The target was a Baseplate protein J-like domain-containing protein from the Terrabacteria group.

Target sequence: MPTTNTRNLTLTTVGANTTIEVTYNAVFSVFERHLAGLGLVFQEQIAVIGIDPPGSVTGTVVANFATQVLPVTDGVAPQVIARTRSITVARASLQEDPALGDNDEIRCRIRIASVGIPPAVTADAFTDEEILVG

Starting binder sequence: NYNFEEMSMAELREALEEIVRESYSWIRRARRGGMSAENREEMDYLERMLEGVAARGRATESLKKLRTYAKILDVLLNRIKEVALQ

Predicted starting complex, target first:
């Protein structure tokens, strides 16, 4: 299964807008690289999660990054693909209930999926939590 | 060992079903014998991929696509065996 490491989240709020930046490494074993050589395509899926709703371990999806194809190639050693993703959204859209200040903590959920199959999706990988300022 | 490049559609469909059947046999055997958490996670991932690629292989009328899916299924089978024997 493809894995991730060195996952980092940065939130930058300017006025009414928040820029969400995710960086990480996607790691593909020789097995996954061989599948890519046979034409299997891997896609990156990143969801922005608002944390701390009562009784929820996973939080609520408050935004999504557009999916992108990962440039996996065949080879004889593991392949590491460094990722930098950024989106800008209205700060208010990151809060489930702005009046109560819910979802003040944000993390991103990273999944790697194969294309055109009911996805064989990696286990969830999360950034550290970041405080939404303001 | 399969020679996928020389197989007809009918031979490829038979090979697909044989590979899928053997793959599930290895998966069931491995789960019955107990697995580490890491190997269980890997096997769950492999099974999801097996299901998806098999479904596409069964649905396609393209010789080229069917051959590609059969090759992918064969690679998956070898990886499934590897995980099952760890």
């Amino acid at each position: 299964m493809p894995t991730t490491n060195t996952r980092n989240l940065t939130l930058t709020t300017v006025g009414a807008n928040t820029t969400i930046e995710v960086t990480y490494n996607a790691v593909f074993s020789v097995f996954e690289r061989h599948l890519a050589g046979l034409g299997l395509v891997f896609q990156e899926q990143i969801a922005v999660i608002g944390i701390d709703p009562p009784g929820s371990v996973t939080g609520t999806v408050v935004a999504n990054f557009a999916t992108q194809v990962l440039p996996v190639t065949d080879g004889v050693a593991p392949q590491v693909i460094a990722r930098t993703r950024s989106i800008t959204v209205a700060r208010a859209s990151l809060q489930e209930d702005p009046a109560l200040g819910d979802n003040d903590e944000i993390r991103c959920r990273i999944r790697i999926a194969s294309v055109g199959i009911p996805p064989a999706v990696t286990a969830d990988a999360f950034t550290d939590e970041e405080i939404l300022v303001g | 060992n399969y020679n996928f490049e020389e197989m007809s559609m009918a031979e490829l469909r038979e090979a697909l079903e044989e590979i899928v059947r053997e793959s599930y046999s290895w998966i069931r055997r491995a789960r019955r014998g107990g697995m580490s958490a890491e190997n269980r996670e890997e096997m769950d991932y492999l099974e999801r991929m097996l299901e998806g690629v098999a479904a596409r292989g069964r649905a396609t009328e393209s010789l080229k696509k069917l051959r590609t899916y059969a090759k992918i299924l064969d690679v998956l089978l070898n990886r499934i065996k590897e995980v099952a024997l760890q």

All structures and binding outcomes were computed from modeled target–binder complexes, not measured.

## Trial 1

The R48Q+R79S variant was expected to bind more weakly than the starting design. In binder helix 2, Arg48 had contacted target Ala120 and hydrogen-bonded to the Val121 backbone, whereas the shorter Gln48 only rested against Val121. In helix 3, Ser79 retained the contact of Arg79 with target Phe31. Neither substitution was tested alone, and both were discarded.

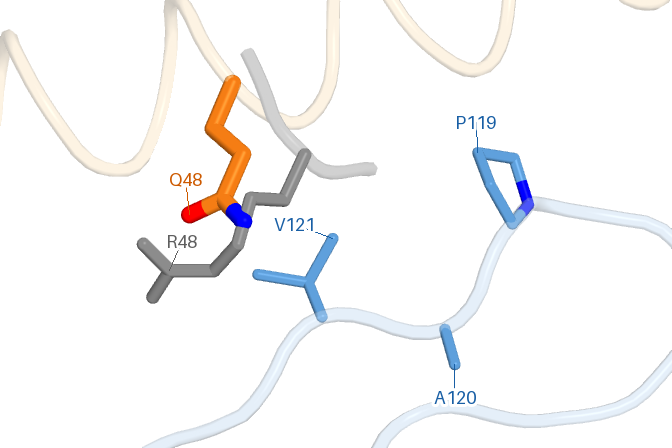
R48Q near target Pro119, Ala120 and Val121, with the old side chain gray, the new one orange and target residues blue. Only one of the repeated predictions is pictured each time, with dashes for its possible hydrogen bonds; only those that persist from model to model count as bonds in the text.

## Trial 2

The E42V+M49K change seemed to hurt predicted binding severely, and no reliable complex was obtained. Both positions lay in helix 2, where Glu42 had hydrogen-bonded to the target Met1 backbone and Met49 had lain against target Leu35 and Ala120. Valine cannot make that side-chain bond, and lysine brought charge to a nonpolar patch, so either could have been responsible.

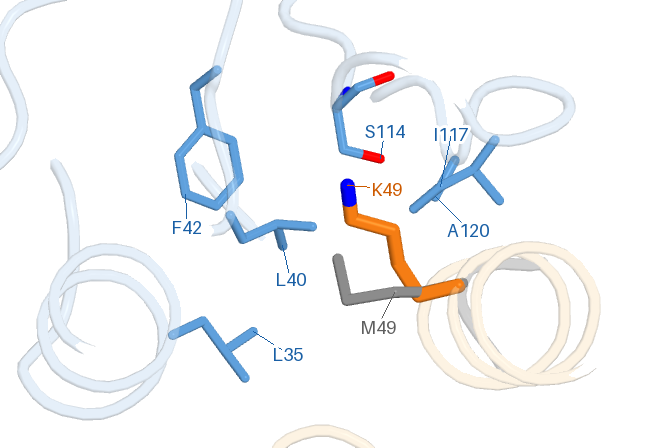
M49K laid onto the earlier design's pose, near target Leu35, Leu40, Ile117 and Ala120.

## Trial 3

Modeled binding after K71L+R79I deteriorated sharply, leaving the binder's placement uncertain. In helix 3, Lys71 had contacted target Leu38, and Arg79 target Phe31. Lysine and arginine can lay their carbon chains against such residues while keeping their charged ends in water, which purely nonpolar replacements cannot do. The starting design was retained.

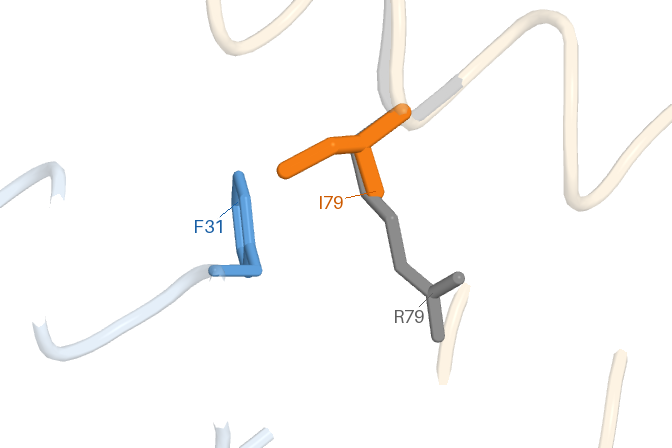
R79I laid onto the earlier design's pose, beside target Phe31.

## Trial 4

With R79L, the prediction was for far weaker binding, again without a dependable complex. Although leucine might seem a natural partner for target Phe31, this substitution alone was enough to unsettle the model. Binder position 79 may have been partly exposed and better served by a polar group.

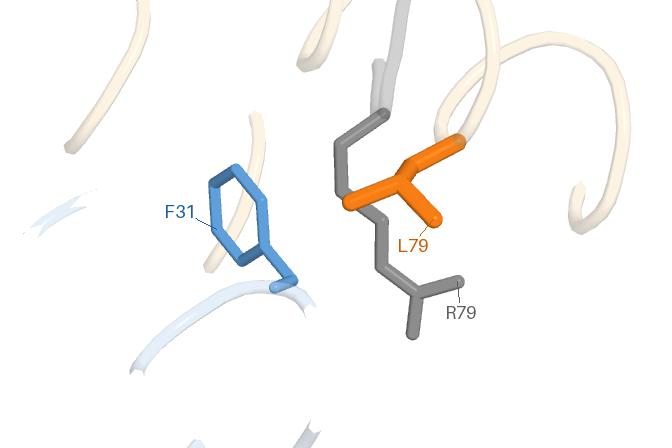
R79L beside target Phe31.

## Trial 5

The I72M+R79N variant was expected to bind more tightly than the starting design. In helix 3, Ile72 had contacted only target Leu38, whereas the longer, flexible Met72 also reached Leu35, Leu40 and Ile117. Asn79 stayed against target Phe31, which gained binder Glu82 as a partner but lost Leu46 and Leu76. Fuller hydrophobic packing was a plausible cause, although neither substitution was isolated. This variant became the current lead.

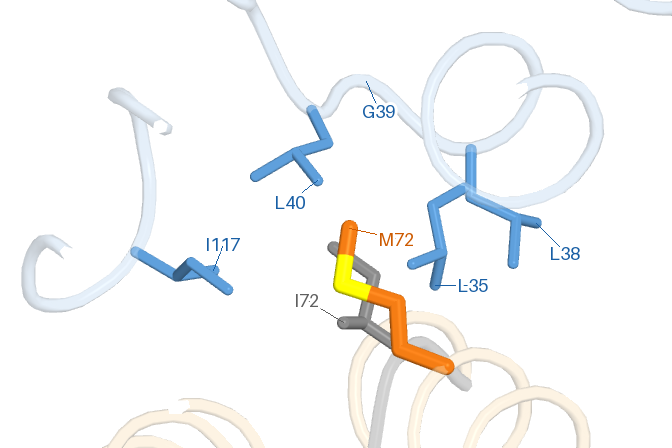
I72M among target Leu35, Leu38, Leu40 and Ile117.

## Trial 6

The R48I+M72N change appeared highly damaging to predicted binding, and no trustworthy arrangement emerged. Ile48 could not reproduce the hydrogen bond from Arg48 to target Val121. Asn72 put a short polar amide where methionine had met target Leu35, Leu38, Leu40 and Ile117, a probable mismatch. The two effects could not be separated.

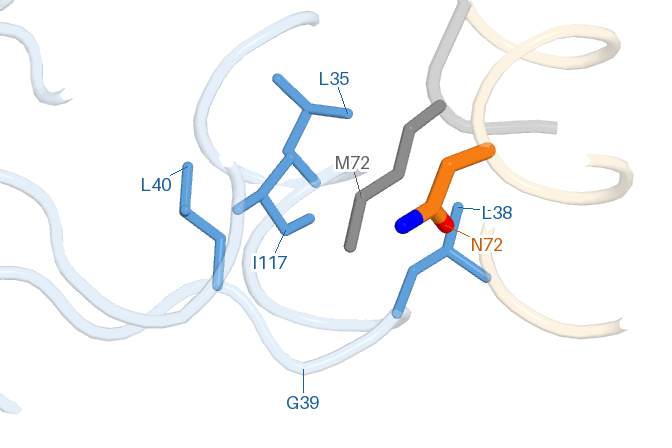
M72N among target Leu35, Leu38, Leu40 and Ile117.

## Trial 7

Predicted binding after R48N remained comparable to that of the current lead, which was kept. Asn48 lost the hydrogen bond to target Val121 and only grazed Ala120, while binder Met49 gained contact with target Leu40. The bond therefore appeared dispensable in this background, making its loss a doubtful explanation for trials 1 and 6.

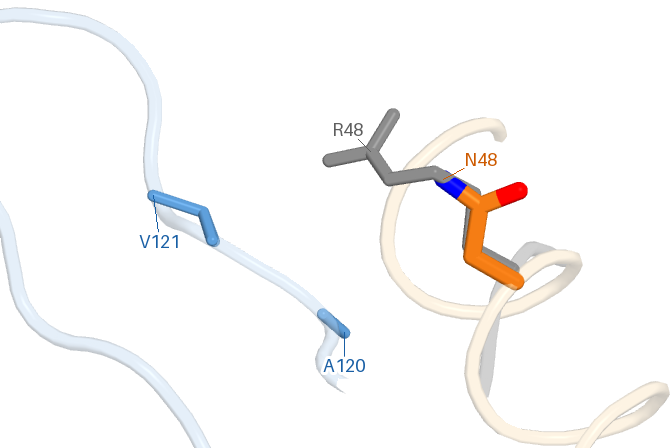
R48N near target Ala120 and Val121.

## Trial 8

For Y45L+L76I, the models indicated about the same binding. In helix 2, Leu45 kept target Met1 and Val121 but lost the contacts of the tyrosine with Pro2 and Ala120, and binder Glu42 disengaged from Met1. In helix 3, Leu76 had only brushed target Leu35, whereas Ile76 met Phe31, as did binder Leu46 and Met49. These gains may have offset the losses. The pair was not adopted.

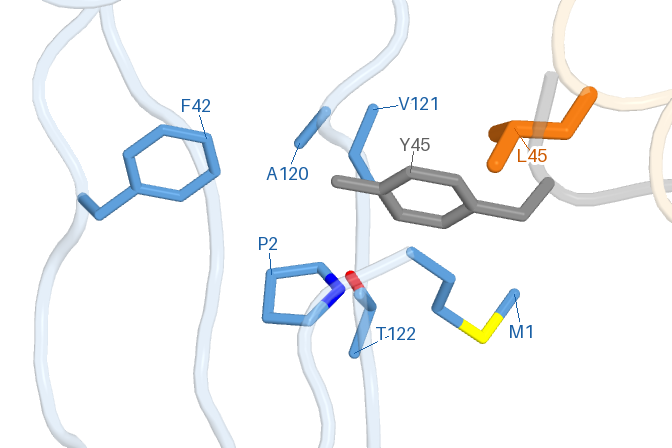
Y45L near target Met1, Pro2, Ala120 and Val121.

## Trial 9

The E11Q variant was expected to bind about as tightly as the current lead. Binder position 11, in helix 1, made no persistent target contact as either residue, which probably explained why removing its charge mattered little. Glu11 was retained.

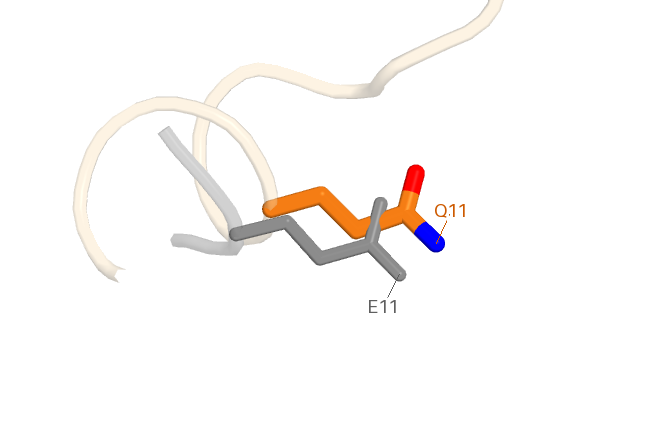
E11Q, with no target residue close enough to be drawn.

## Trial 10

The E41A+K71R change seemed to do little to predicted binding and was not carried forward. Glu41, in helix 2, had lain against target Met1, which the small Ala41 scarcely reached. Arg71 preserved both the positive charge of lysine and its contact with target Leu38. Close packing at binder position 41 thus appeared unnecessary.

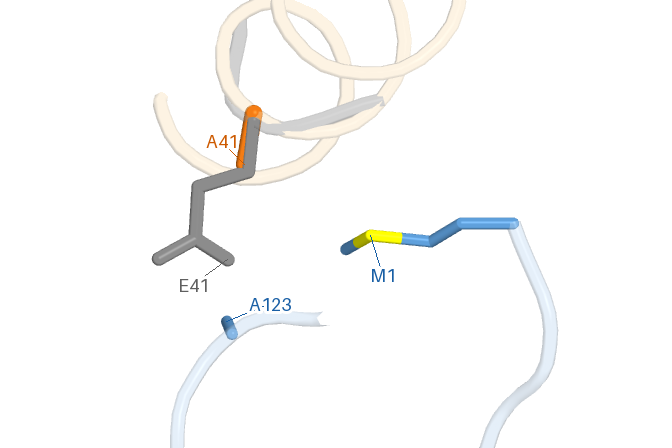
E41A near target Met1 and Ala123.

## Trial 11

Modeled binding after E82I deteriorated. Glu82, late in helix 3, had contacted target Phe31, but Ile82 found no steady partner, and the return of binder Leu46 and Leu76 to Phe31 did not compensate. A branched, nonpolar side chain may have been poorly suited to this edge of the interface. Glu82 was retained.

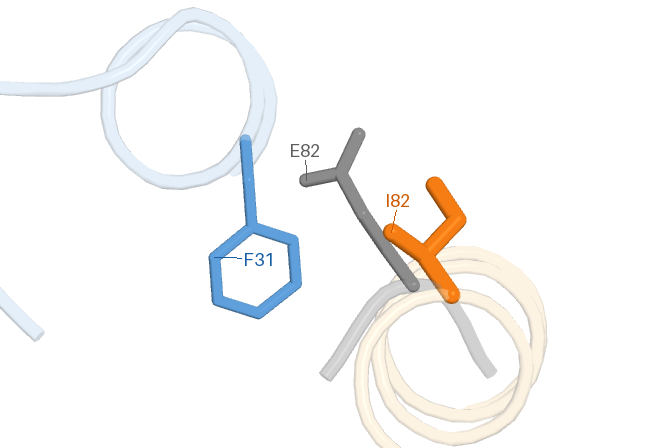
E82I near target Phe31.

## Trial 12

With R56K+N79E, the prediction was for essentially unchanged binding. In helix 2, Arg56 had contacted target Pro118, whereas Lys56 met Ile117. Glu79 stayed against target Phe31, consistent with tolerance of polar residues there, while binder Leu46 and Leu76 replaced Glu82 as partners of that ring. The current lead was kept.

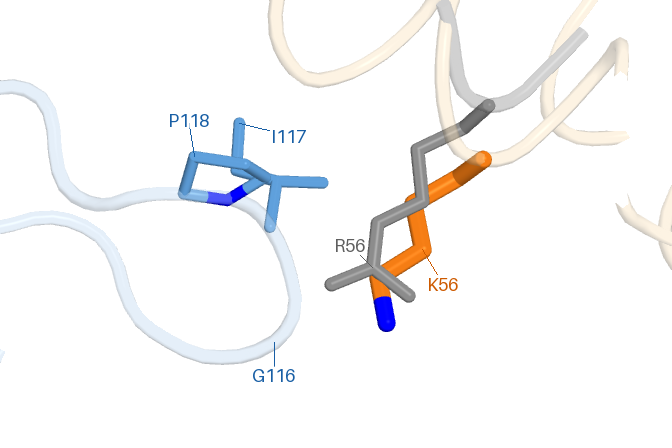
R56K near target Gly116, Ile117 and Pro118.

## Trial 13

The E42R+Y45H variant was expected to bind more weakly and was discarded. Arginine removed the like-charge pairing of Glu42 with target Glu32, but it also lost the hydrogen bond to Met1 and made no lasting contact. His45 kept target Met1 while losing Pro2, Ala120 and Val121. Binder Arg48 and Met49 also released target Val121 and Ala120, respectively, suggesting a broader loosening of helix 2.

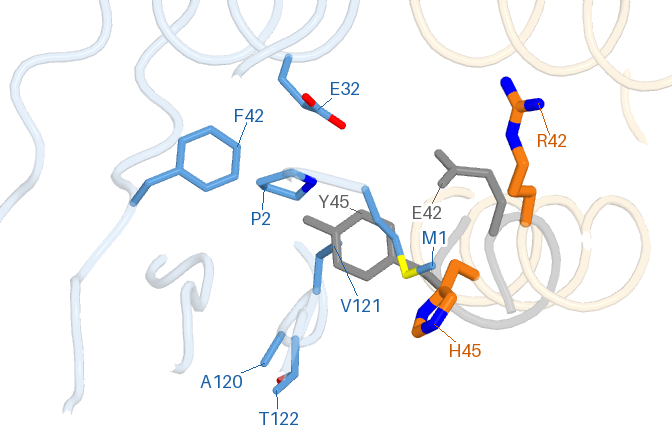
E42R+Y45H near target Met1, Pro2, Glu32, Ala120 and Val121.

## Trial 14

The R56K change seemed to help predicted binding. Arg56 had contacted target Pro118, whereas Lys56 lay against both Ile117 and Pro118, and binder Met49 also reached Ile117. The slimmer lysine may have fitted this nonpolar loop better at the same charge. By comparison, N79E had apparently masked the benefit in trial 12. The variant became the current lead.

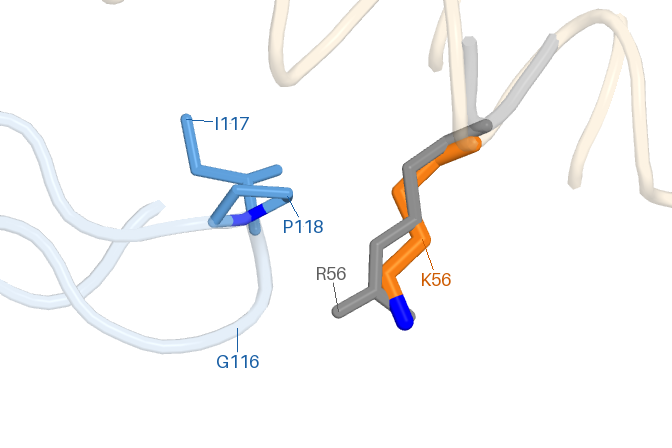
R56K beside target Gly116, Ile117 and Pro118.

## Trial 15

Computed binding after K71I+E82V deteriorated markedly, and the pair was rejected. Ile71 still contacted target Leu38, but Val82 lost the contact of Glu82 with target Phe31, and binder Met49 left target Ile117. These modest shifts did not explain the size of the decline. As with E82I, however, charged helix 3 residues had given way to branched, nonpolar ones.

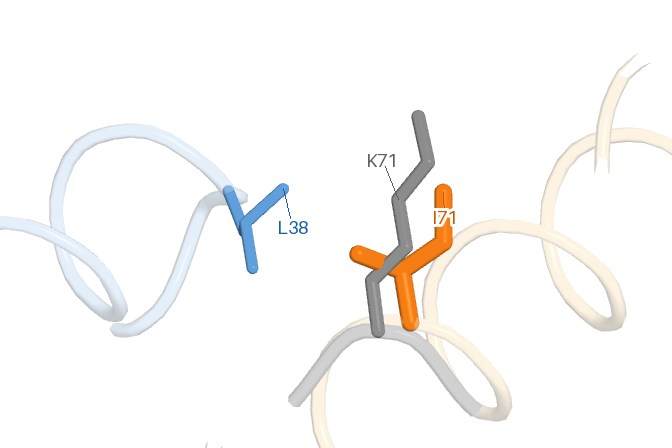
K71I beside target Leu38.

## Trial 16

For A70T+L76T, the models indicated binding similar to that of the current lead, which was kept. Position 70, in helix 3, had no stable target contact before or after. Leu76 had contacted target Leu35, whereas the smaller Thr76 met Phe31. Binder Met49 shifted from target Ile117 to Leu35 and Leu40, possibly compensating.

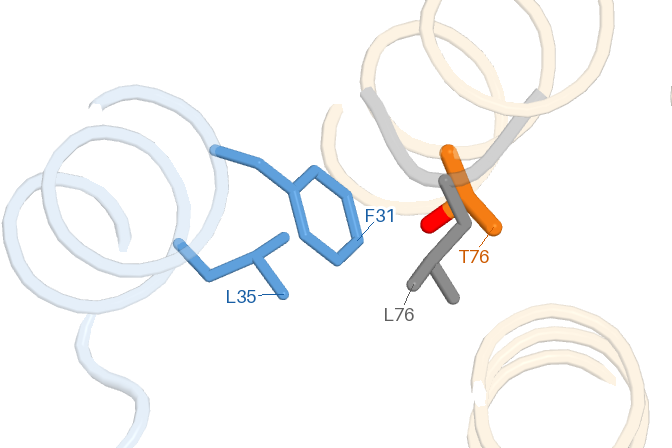
L76T near target Phe31 and Leu35.

## Trial 17

The E11Q+L76T variant was expected to bind about as tightly as the current lead and was not adopted. Gln11 remained outside the interface. Thr76 again exchanged target Leu35 for Phe31, and binder Met49 shifted as before. Binder Val75 lost target His34, and Glu82 lost target Phe31 without evident cost, so the loss of that contact alone probably did not account for trial 11.

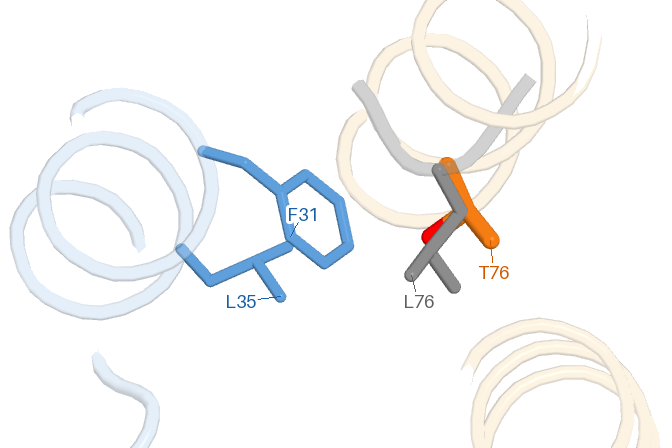
L76T beside target Phe31 and Leu35.

## Overall outcome

The best design carried R56K+I72M+R79N. It was predicted to bind better than the starting design, and its interface was modeled with confidence.

Final binder sequence: NYNFEEMSMAELREALEEIVRESYSWIRRARRGGMSAENREEMDYLERMLEGVAAKGRATESLKKLRTYAKMLDVLLNNIKEVALQ

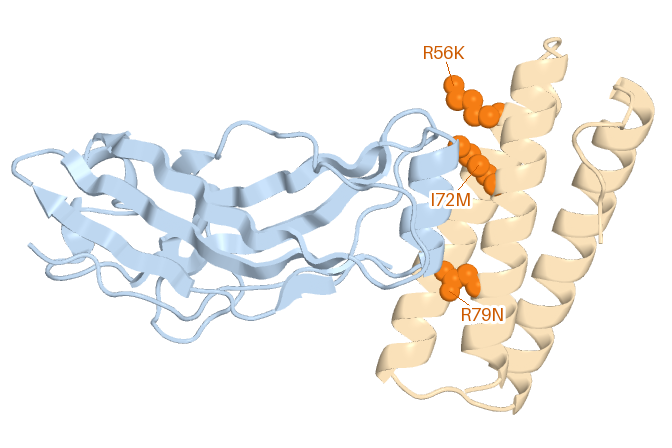
The final complex, with the target pale blue, the binder pale orange and side chains that differ from the start as orange spheres.

The predictions favored nonpolar side chains at the center of the interface. Binder Met72 lay against target Leu35, Leu38 and Leu40, while Met49 and Val53 met Ile117, and Val75 covered Phe31, His34 and Leu35. Variants with Lys49 or Asn72 fared very poorly, although each carried a second substitution, and positions 53 and 75 were never varied.

Around this center, the predictions favored polar or charged residues able to rest against nonpolar target groups: lysine at binder position 56 for Ile117 and Pro118, lysine or arginine at 71 for Leu38, and asparagine at 79 and glutamate at 82 for Phe31. Binder Glu42 and Tyr45 engaged the target's N-terminus, with the tyrosine also spanning Ala120 to Thr122. Leucine at 45 was tolerated alongside L76I, whereas E42R+Y45H was disfavored. Binder positions 11, 41, 48, 70 and 76 accepted some substitutions without predicted gain.

The clearest feature to avoid was added aliphatic character at the interface's edge. Leu79 and Ile82 each lowered predicted binding alone, and leucine or isoleucine at binder position 71 appeared only in strongly disfavored pairs.